The surface this nanobody covers combines a helix, neighbouring strands and a short stretch of loop, with hydrophobic side chains lying among charged ones. It belongs to a 2'-5' RNA ligase from Sphingomonas, and the sequence shown may be just one domain of that protein.

Target sequence: MPIHGHRLFYALRPAPLARNLIGVQRDQLGLADALVGNDRLHMTLAITEDFGHRPYAEAKQLIAIGEQVAAAPVPVTLDRVSAGGDSIALRPARKIDTLAELGRQLQRGLAAAALLRRGWEFHPHVTLLYRKGRPFTRRIEPIGWDATDFVLIHSILGAHRHIELGRWPLIDRQGSFGF

Starting nanobody: QVQLQESGGGLVQAGGSLRLSCAASERTDDYDAVGWFRQGPGKEREFAAAIIWFVGTAYYADSVKGRFTISRDNDKNTVYLQMNSLKPDDTAVYYCAARRGGSIEELSDPSAYDYWGQGTQVTVSS

In silico complex, binder last:
């Protein structure tokens, strides 16, 4: 792998109160140095392959795709800690229809541009940390927020920094008849 | 560490134009945005404009929107601020600044910027 891989993805970022509560859940696990810092907590909506080059042209394509999205605000609720062999994350127990629709628009846009990561499937989650270990799942006191925007993030692999390239509002278009 | 040098300031009559330049010593993956801030006599430093380096998207304070244009030249590692229709209220020391990352909403916050130039004086006479 190139030492400076590049990744682009759309995400929801938790609102400040929810972000702090997610951080508490992460810290209560009492684990490893590979924590996702509060400033990098996010829920991925759609993601590219890793690039070996700086993806200037691809980023402009993703900006344009984000501008075409017409989707409602997302009421996120996370009520499970779920661990695989390599990571621990918070997950919703139930499908969130507005989240699925937002994801669908972005994933279709990326797929049409041949930029969607091959084999990637949308399973909403917020990663807390990376570690090798035994899988487990348990319920938590729910943490939620109303997502009113989504972002495009550029991640430089190994740099531990997310660069926000774009941000778009989520707008309720299902108000009164005729609006 | 990036070093920033502003140039292009000076004295101009109201209605006139100036172009400021901010030369960076090197482009680096360490920063994602360049902003222009200004500080007028007896005033607090305020946001004027910013550009996201990677994609070239520009953002402006309401007070300068439509009159100022921020742009960049990748080959020269330089950011420009074209200032048109200048007013006496635009009189200020103009600083360029670079930040290492953050949200779009933080582009107007001077505390989000890690590297600062020395400033260049712009004086607009009535």
């Amino acid at each position: 792998m190139p030492i400076h891989g590049h990744r682009l993805f759309y995400a929801l970022r938790p609102a400040p109160l929810a972000r702090n509560l997610i951080g508490v859940q992460r810290d209560q696990l009492g684990l490893a140095d590979a924590l996702v810092g509060n400033d990098r907590l996010h829920m991925t909506l759609a993601i590219t392959e890793d690039f070996g080059h700086r993806p200037y042209a691809e980023a402009k394509q993703l900006i344009a795709i984000g501008e075409q999205v017409a989707a409602a605000p997302v009421p996120v609720t996370l009520d499970r800690v779920s661990a695989g062999g390599d990571s621990i994350a918070l997950r919703p127990a139930r499908k969130i229809d507005t989240l699925a629709e937002l994801g669908r628009q972005l994933q279709r846009g990326l797929a049409a541009a041949a930029l969607l990561r091959r084999g990637w499937e949308f399973h909403p989650h917020v990663t807390l940390l990376y570690r090798k270990g035994r899988p487990f799942t348990r319920r938590i006191e729910p943490i939620g927020w109303d997502a009113t925007d989504f972002v495009l993030i550029h991640s430089i692999l190994g740099a531990h920094r997310h660069i926000e390239l774009g941000r778009w509002p989520l707008i309720d278009r299902q108000g009164s008849f005729g609006f | 560490q990036v070093q920033l040098q502003e140039s292009g300031g000076g004295l101009v009559q109201a209605g006139g134009s100036l172009r400021l330049s901010c030369a960076a010593s090197e482009r680096t993956d360490d920063y994602d945005a360049v902003g222009w801030f200004r500080q007028g006599p007896g005033k607090e430093r305020e946001f004027a404009a910013a550009i996201i380096w990677f994609v070239g998207t520009a953002y402006y304070a309401d007070s300068v929107k439509g009159r100022f244009t921020i742009s960049r030249d990748n080959d020269k590692n330089t950011v420009y601020l074209q200032m048109n229709s200048l007013k006496p209220d635009d009189t200020a020391v103009y600083y360029c600044a670079a930040r290492r990352g953050g949200s779009i909403e933080e582009l107007s916050d001077p505390s989000a910027y890690d590297y600062w130039g020395q400033g260049t004086q712009v004086t607009v006479s009535s």

All structures and binding effects described here come from computation rather than experiment. Residues are numbered sequentially along each chain, not by an antibody scheme. Each variant is compared with the template, meaning the best design so far.

At the start, the binder's CDR2 rests against the target's helix around Tyr56 and Ala59. CDR3 runs along the target strand from Arg161 to Arg167, while CDR1 reaches target Arg54, Arg161 and Ile163.

What does D30Q do in CDR1? It is predicted to leave the stability of the complex about the same. Binder Asp30 makes a backbone hydrogen bond to target Arg161, whereas glutamine only grazes that residue. Neither the bond nor the charge seems essential, and the template is unchanged.

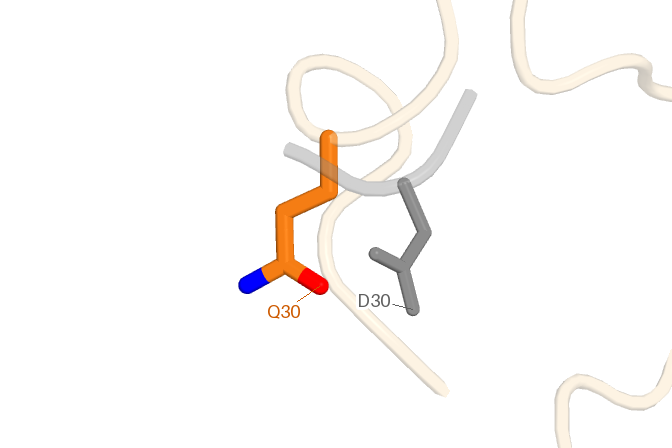
D30Q, with the old binder laid onto the new pose and no target residue near enough to draw; close-ups show the old side chain in gray, the new one in orange and target residues in blue. Each close-up shows one of several predicted models, with close polar atoms joined by dashes; a bond that most other predictions lack is treated as absent in the text.

How does the charge reversal R100E fare in CDR3? This substitution is predicted to be tolerated, without a gain. Binder Arg100 makes a backbone hydrogen bond to target Arg161, but also brings like charges together. Glutamate keeps the bond and removes the clash of charges, yet forms no salt bridge. The repulsion probably costs little, and Arg100 stays.

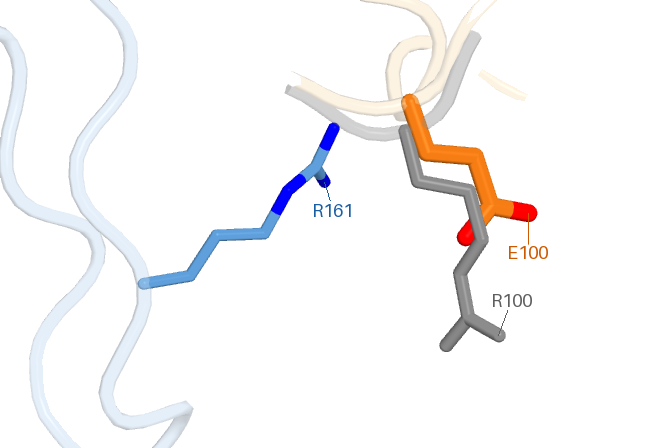
R100E beside target Arg161.

What follows from F54L in CDR2? It is predicted to stabilize the complex greatly. Like phenylalanine, leucine lies against target Arg54, Pro55, Tyr56, Ala59, His154 and Leu165. Around it, binder Ile52 now meets target Leu165, binder Trp53 meets target Tyr56, and binder Asp29 gains a backbone hydrogen bond to target Arg161, although binder Ile104 loses contacts along the strand. The smaller, branched side chain may fit this largely hydrophobic pocket better than a rigid ring, letting its neighbours settle closer. This variant becomes the template.

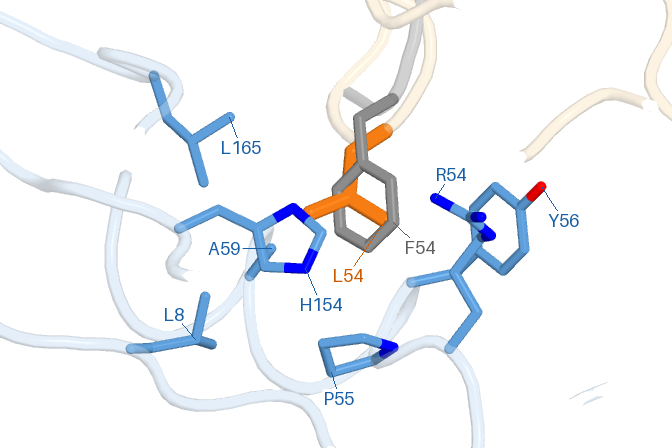
F54L among target Leu8, Arg54, Pro55, Tyr56, Ala59, His154 and Leu165.

Does shortening a CDR3 acid with E105D matter? No appreciable change in stability is predicted. Binder Glu105 lies against target Arg167 and forms a salt bridge with it, while sitting near the like-charged target Glu164. Aspartate keeps the bridge and sheds both the packing and the repulsion, which may offset each other. The template keeps Glu105.

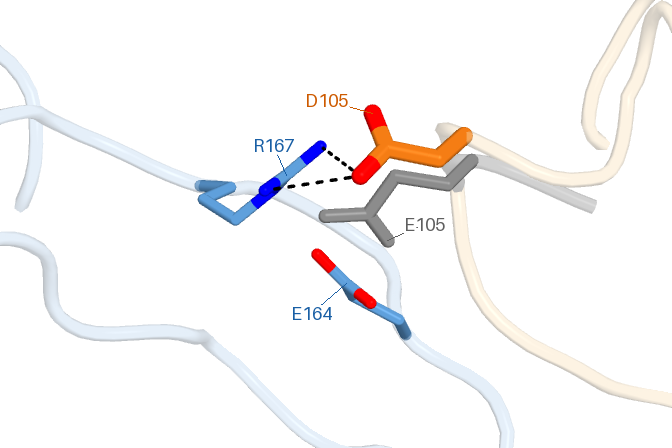
E105D with target Glu164 and Arg167.

What happens when G102A adds a methyl group to CDR3? The predicted effect is neutral. Binder Gly102 pairs its backbone with those of target His162 and Glu164. Alanine preserves these hydrogen bonds and also touches target Ile163. Elsewhere, binder Asp32 and Ile104 gain contacts while Ile52, Trp53 and Arg100 lose some. A methyl group apparently fits without net benefit, so glycine remains.

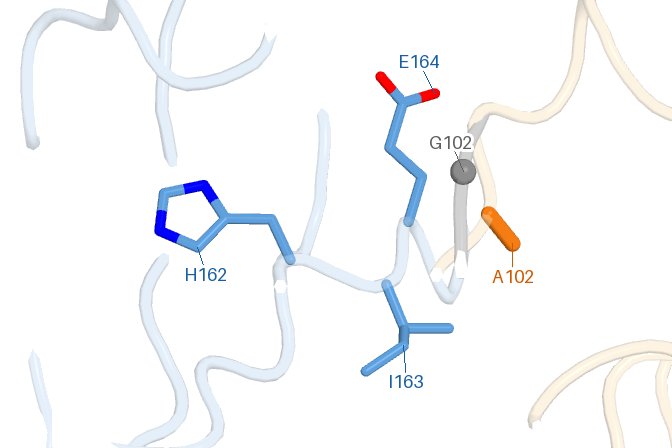
G102A with target His162, Ile163 and Glu164.

How does the complex respond to D32I in CDR1? The substitution is predicted to be damaging. Binder Asp32 rests on target Ile163, and isoleucine extends that contact to Glu164. CDR3 gains hydrogen bonds, but binder Asp29 loses its bond to target Arg161, and CDR2 loses contact between Trp53 and target Tyr56 and between Leu54 and target Pro55. A branched, nonpolar group may be a poor match beside the polar edge of a strand. It is not carried forward.

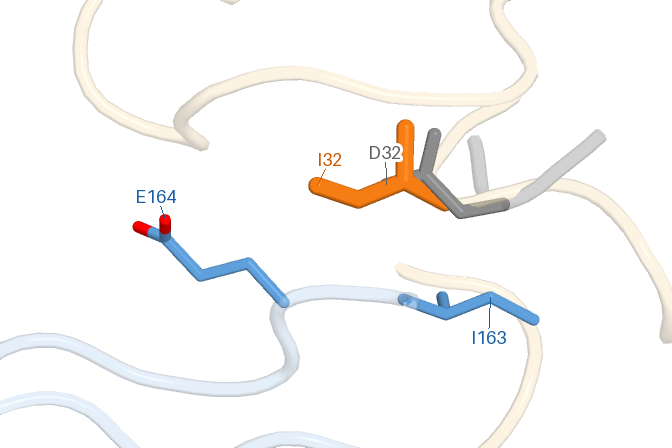
D32I with target Ile163 and Glu164, the old binder laid onto the new pose.

What comes of S103K in CDR3? Lysine is predicted to be tolerated, performing about as well as serine. Binder Ser103 only brushes target Arg13 and Glu164. Lysine lies along Glu164, but brings its positive charge near target Arg19, so the added contact may be offset by repulsion. Ser103 is retained.

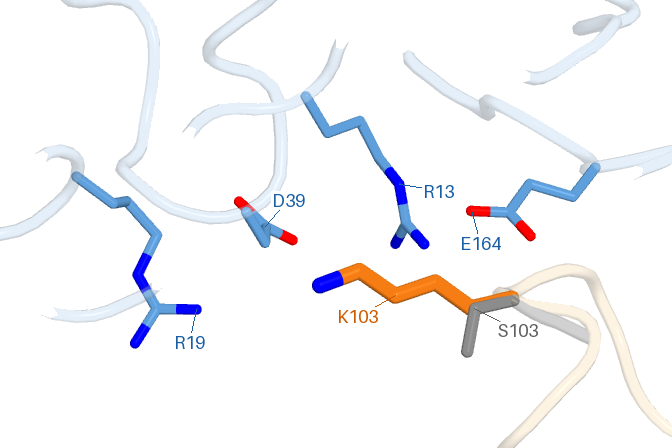
S103K with target Arg13, Arg19, Asp39 and Glu164.

What is the effect of R27T in CDR1? Predicted stability hardly moves. Neither arginine nor threonine has a lasting contact with the target at this binder position. Binder Glu105 loses its packing against target Arg167, with no evident cost, and the template stands.

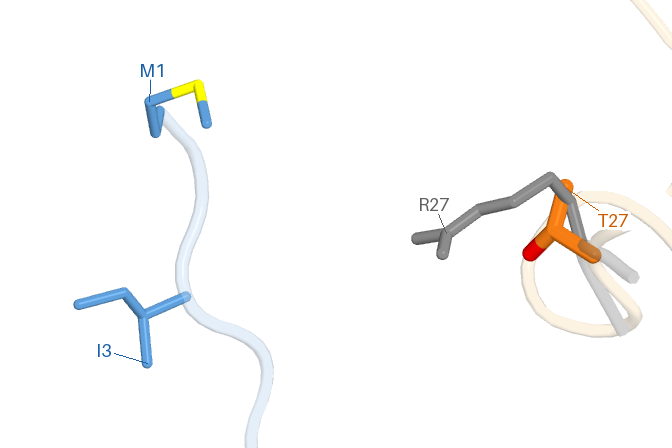
R27T near target Met1 and Ile3.

And an aromatic ring at the same position, R27F? This too is predicted to be neutral. Phenylalanine finds no consistent partner on the target either. With charged, polar and aromatic side chains faring alike, the position seems to contribute little, and Arg27 stays.

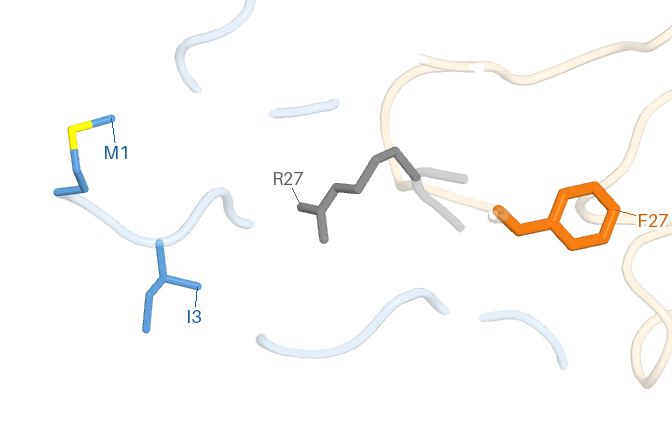
R27F near target Met1 and Ile3.

Does moving a branch point in CDR2, with I52L, make a difference? The complex is predicted to be about as stable as before. Both side chains rest on target Leu165, suggesting that either aliphatic shape serves. Binder Glu105 again loses its packing against target Arg167. The template keeps Ile52.

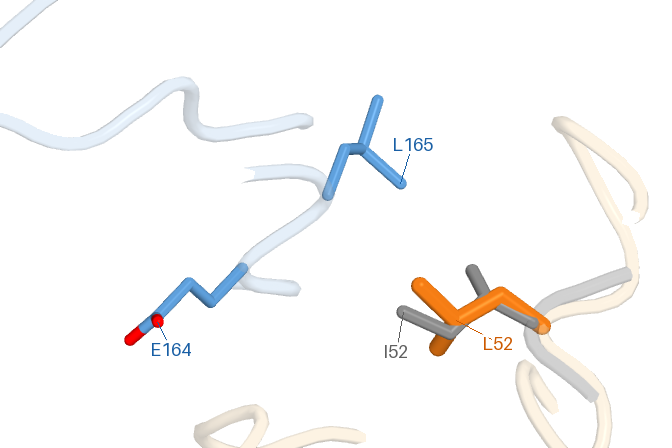
I52L with target Glu164 and Leu165.

How does G102Y play out in CDR3? It is predicted to destabilize the complex severely. The backbone hydrogen bonds from binder Gly102 to target His162 and Glu164 disappear, and tyrosine merely skims those residues and Arg13. Binder Trp53 and Arg100 also lose contacts, while Asp32 and Ile104 gain some. Alanine shows similar shifts elsewhere but keeps the backbone pairing, so the likely cause is a ring too bulky to let the main chains meet. Glycine stays.

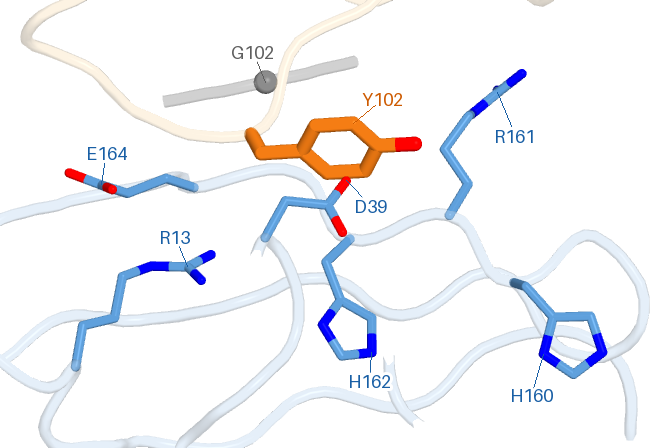
G102Y with target Arg13, Asp39, His160, Arg161, His162 and Glu164.

What does D32Q bring to CDR1? Glutamine is predicted to be advantageous. It keeps aspartate's contact with target Ile163 and adds a hydrogen bond to the backbone of target Glu164. Nearby, binder Asp29 trades its bond to target Arg161 for bonds to Arg54 and Tyr56, and binder Asp30 forms a salt bridge with target Arg54. The CDR2 contacts lost with isoleucine are lost here too, so they are unlikely to explain that variant's decline on their own. Isoleucine also removes the charge, which suggests that the benefit lies in a longer side chain able to donate a hydrogen bond. This variant, carrying Leu54 and Gln32, is the new template.

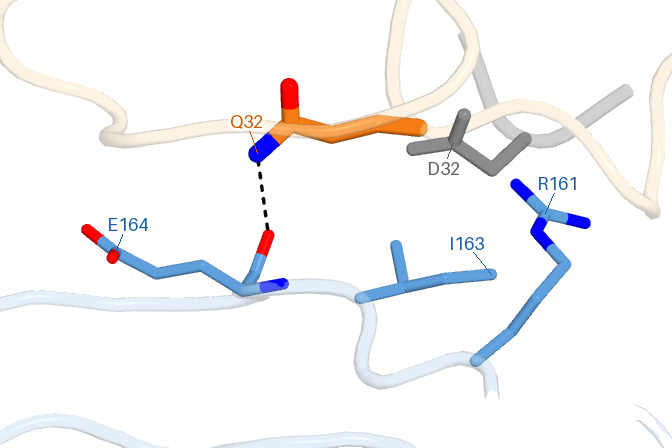
D32Q with target Arg161, Ile163 and Glu164.

Where does D29Q, also in CDR1, lead? It is predicted to be tolerated, with no real gain or loss. Glutamine keeps binder Asp29's packing and backbone hydrogen bond with target Arg54, but gives up the salt bridge to it and the hydrogen bond to target Tyr56. The contacts alone do not explain why this costs so little. Asp29 is kept.

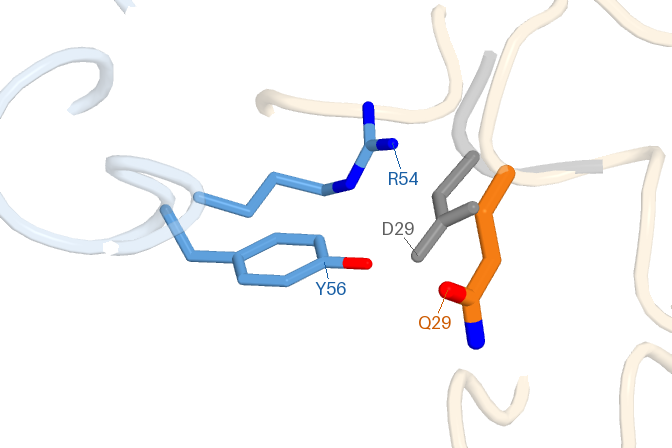
D29Q with target Arg54 and Tyr56.

What about trimming a methyl group from CDR2 with T57S? The prediction is essentially unchanged. Threonine and serine each make only glancing contact with target Ile63, so the methyl group probably does little. Thr57 remains.

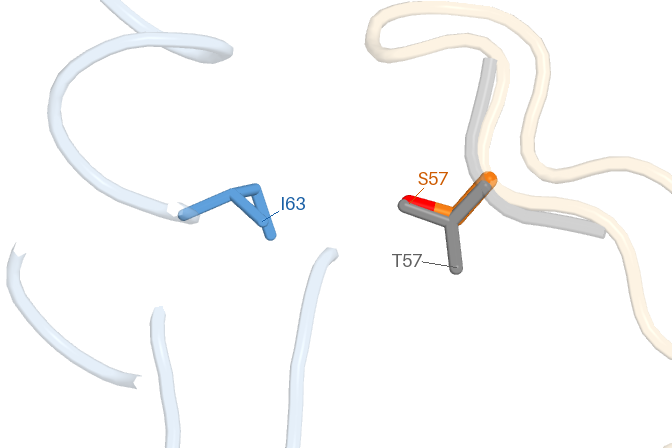
T57S beside target Ile63.

How does V55I fare in CDR2? It is predicted to destabilize the complex. Binder Val55 sits against Ala59 and Ile63 on the target helix, and isoleucine reaches Lys60 as well. However, binder Ile52 and Ile104 both lose contact with target Leu165, even as Ile104 gains contact with Arg167. The extra bulk may prop the binder away from Leu165, and valine is retained.

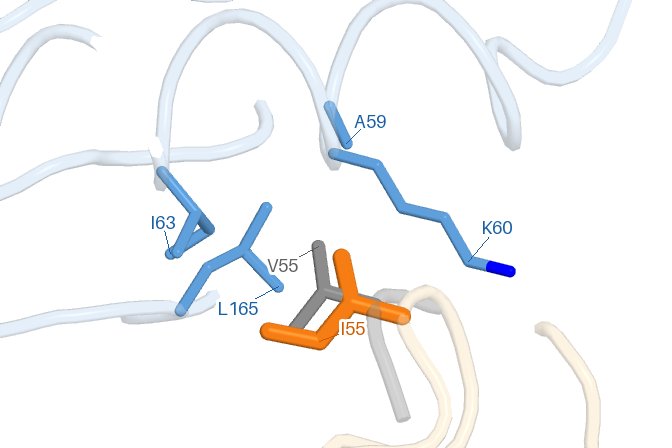
V55I with target Ala59, Lys60, Ile63 and Leu165.

The best design overall is F54L+D32Q. It is predicted to form a far more stable complex than the starting nanobody, and its interface is modelled with confidence.

Final nanobody: QVQLQESGGGLVQAGGSLRLSCAASERTDDYQAVGWFRQGPGKEREFAAAIIWLVGTAYYADSVKGRFTISRDNDKNTVYLQMNSLKPDDTAVYYCAARRGGSIEELSDPSAYDYWGQGTQVTVSS

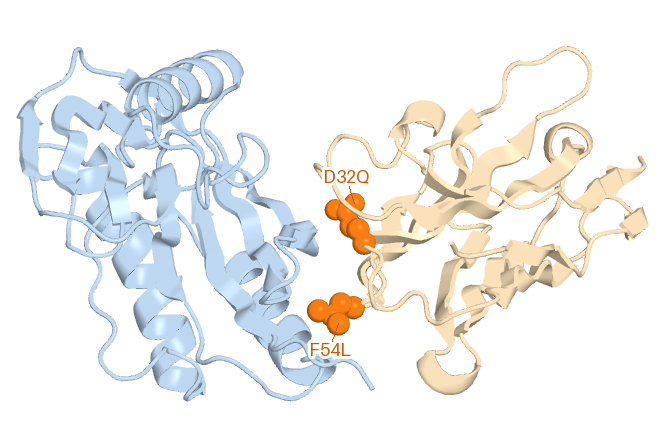
The whole final complex, with the target in pale blue, the binder in pale orange and the side chains changed by F54L+D32Q as orange spheres.

Against this target, the predictions favor compact aliphatic side chains where CDR2 meets the helix and target Leu165: leucine over phenylalanine at binder position 54, valine over isoleucine at 55, and either isoleucine or leucine at 52. Along the target strand, they favor hydrogen bonds to the backbone, with glutamine at binder position 32 and glycine or alanine at 102, while binder Ile104 covers target Glu164 to Gly166. Either acid serves at binder position 105, opposite target Arg167, and the substitutions tried at 27, 29, 30, 57, 100 and 103 make little predicted difference. They argue against isoleucine at 32, extra bulk at 55 and, above all, a large ring at 102.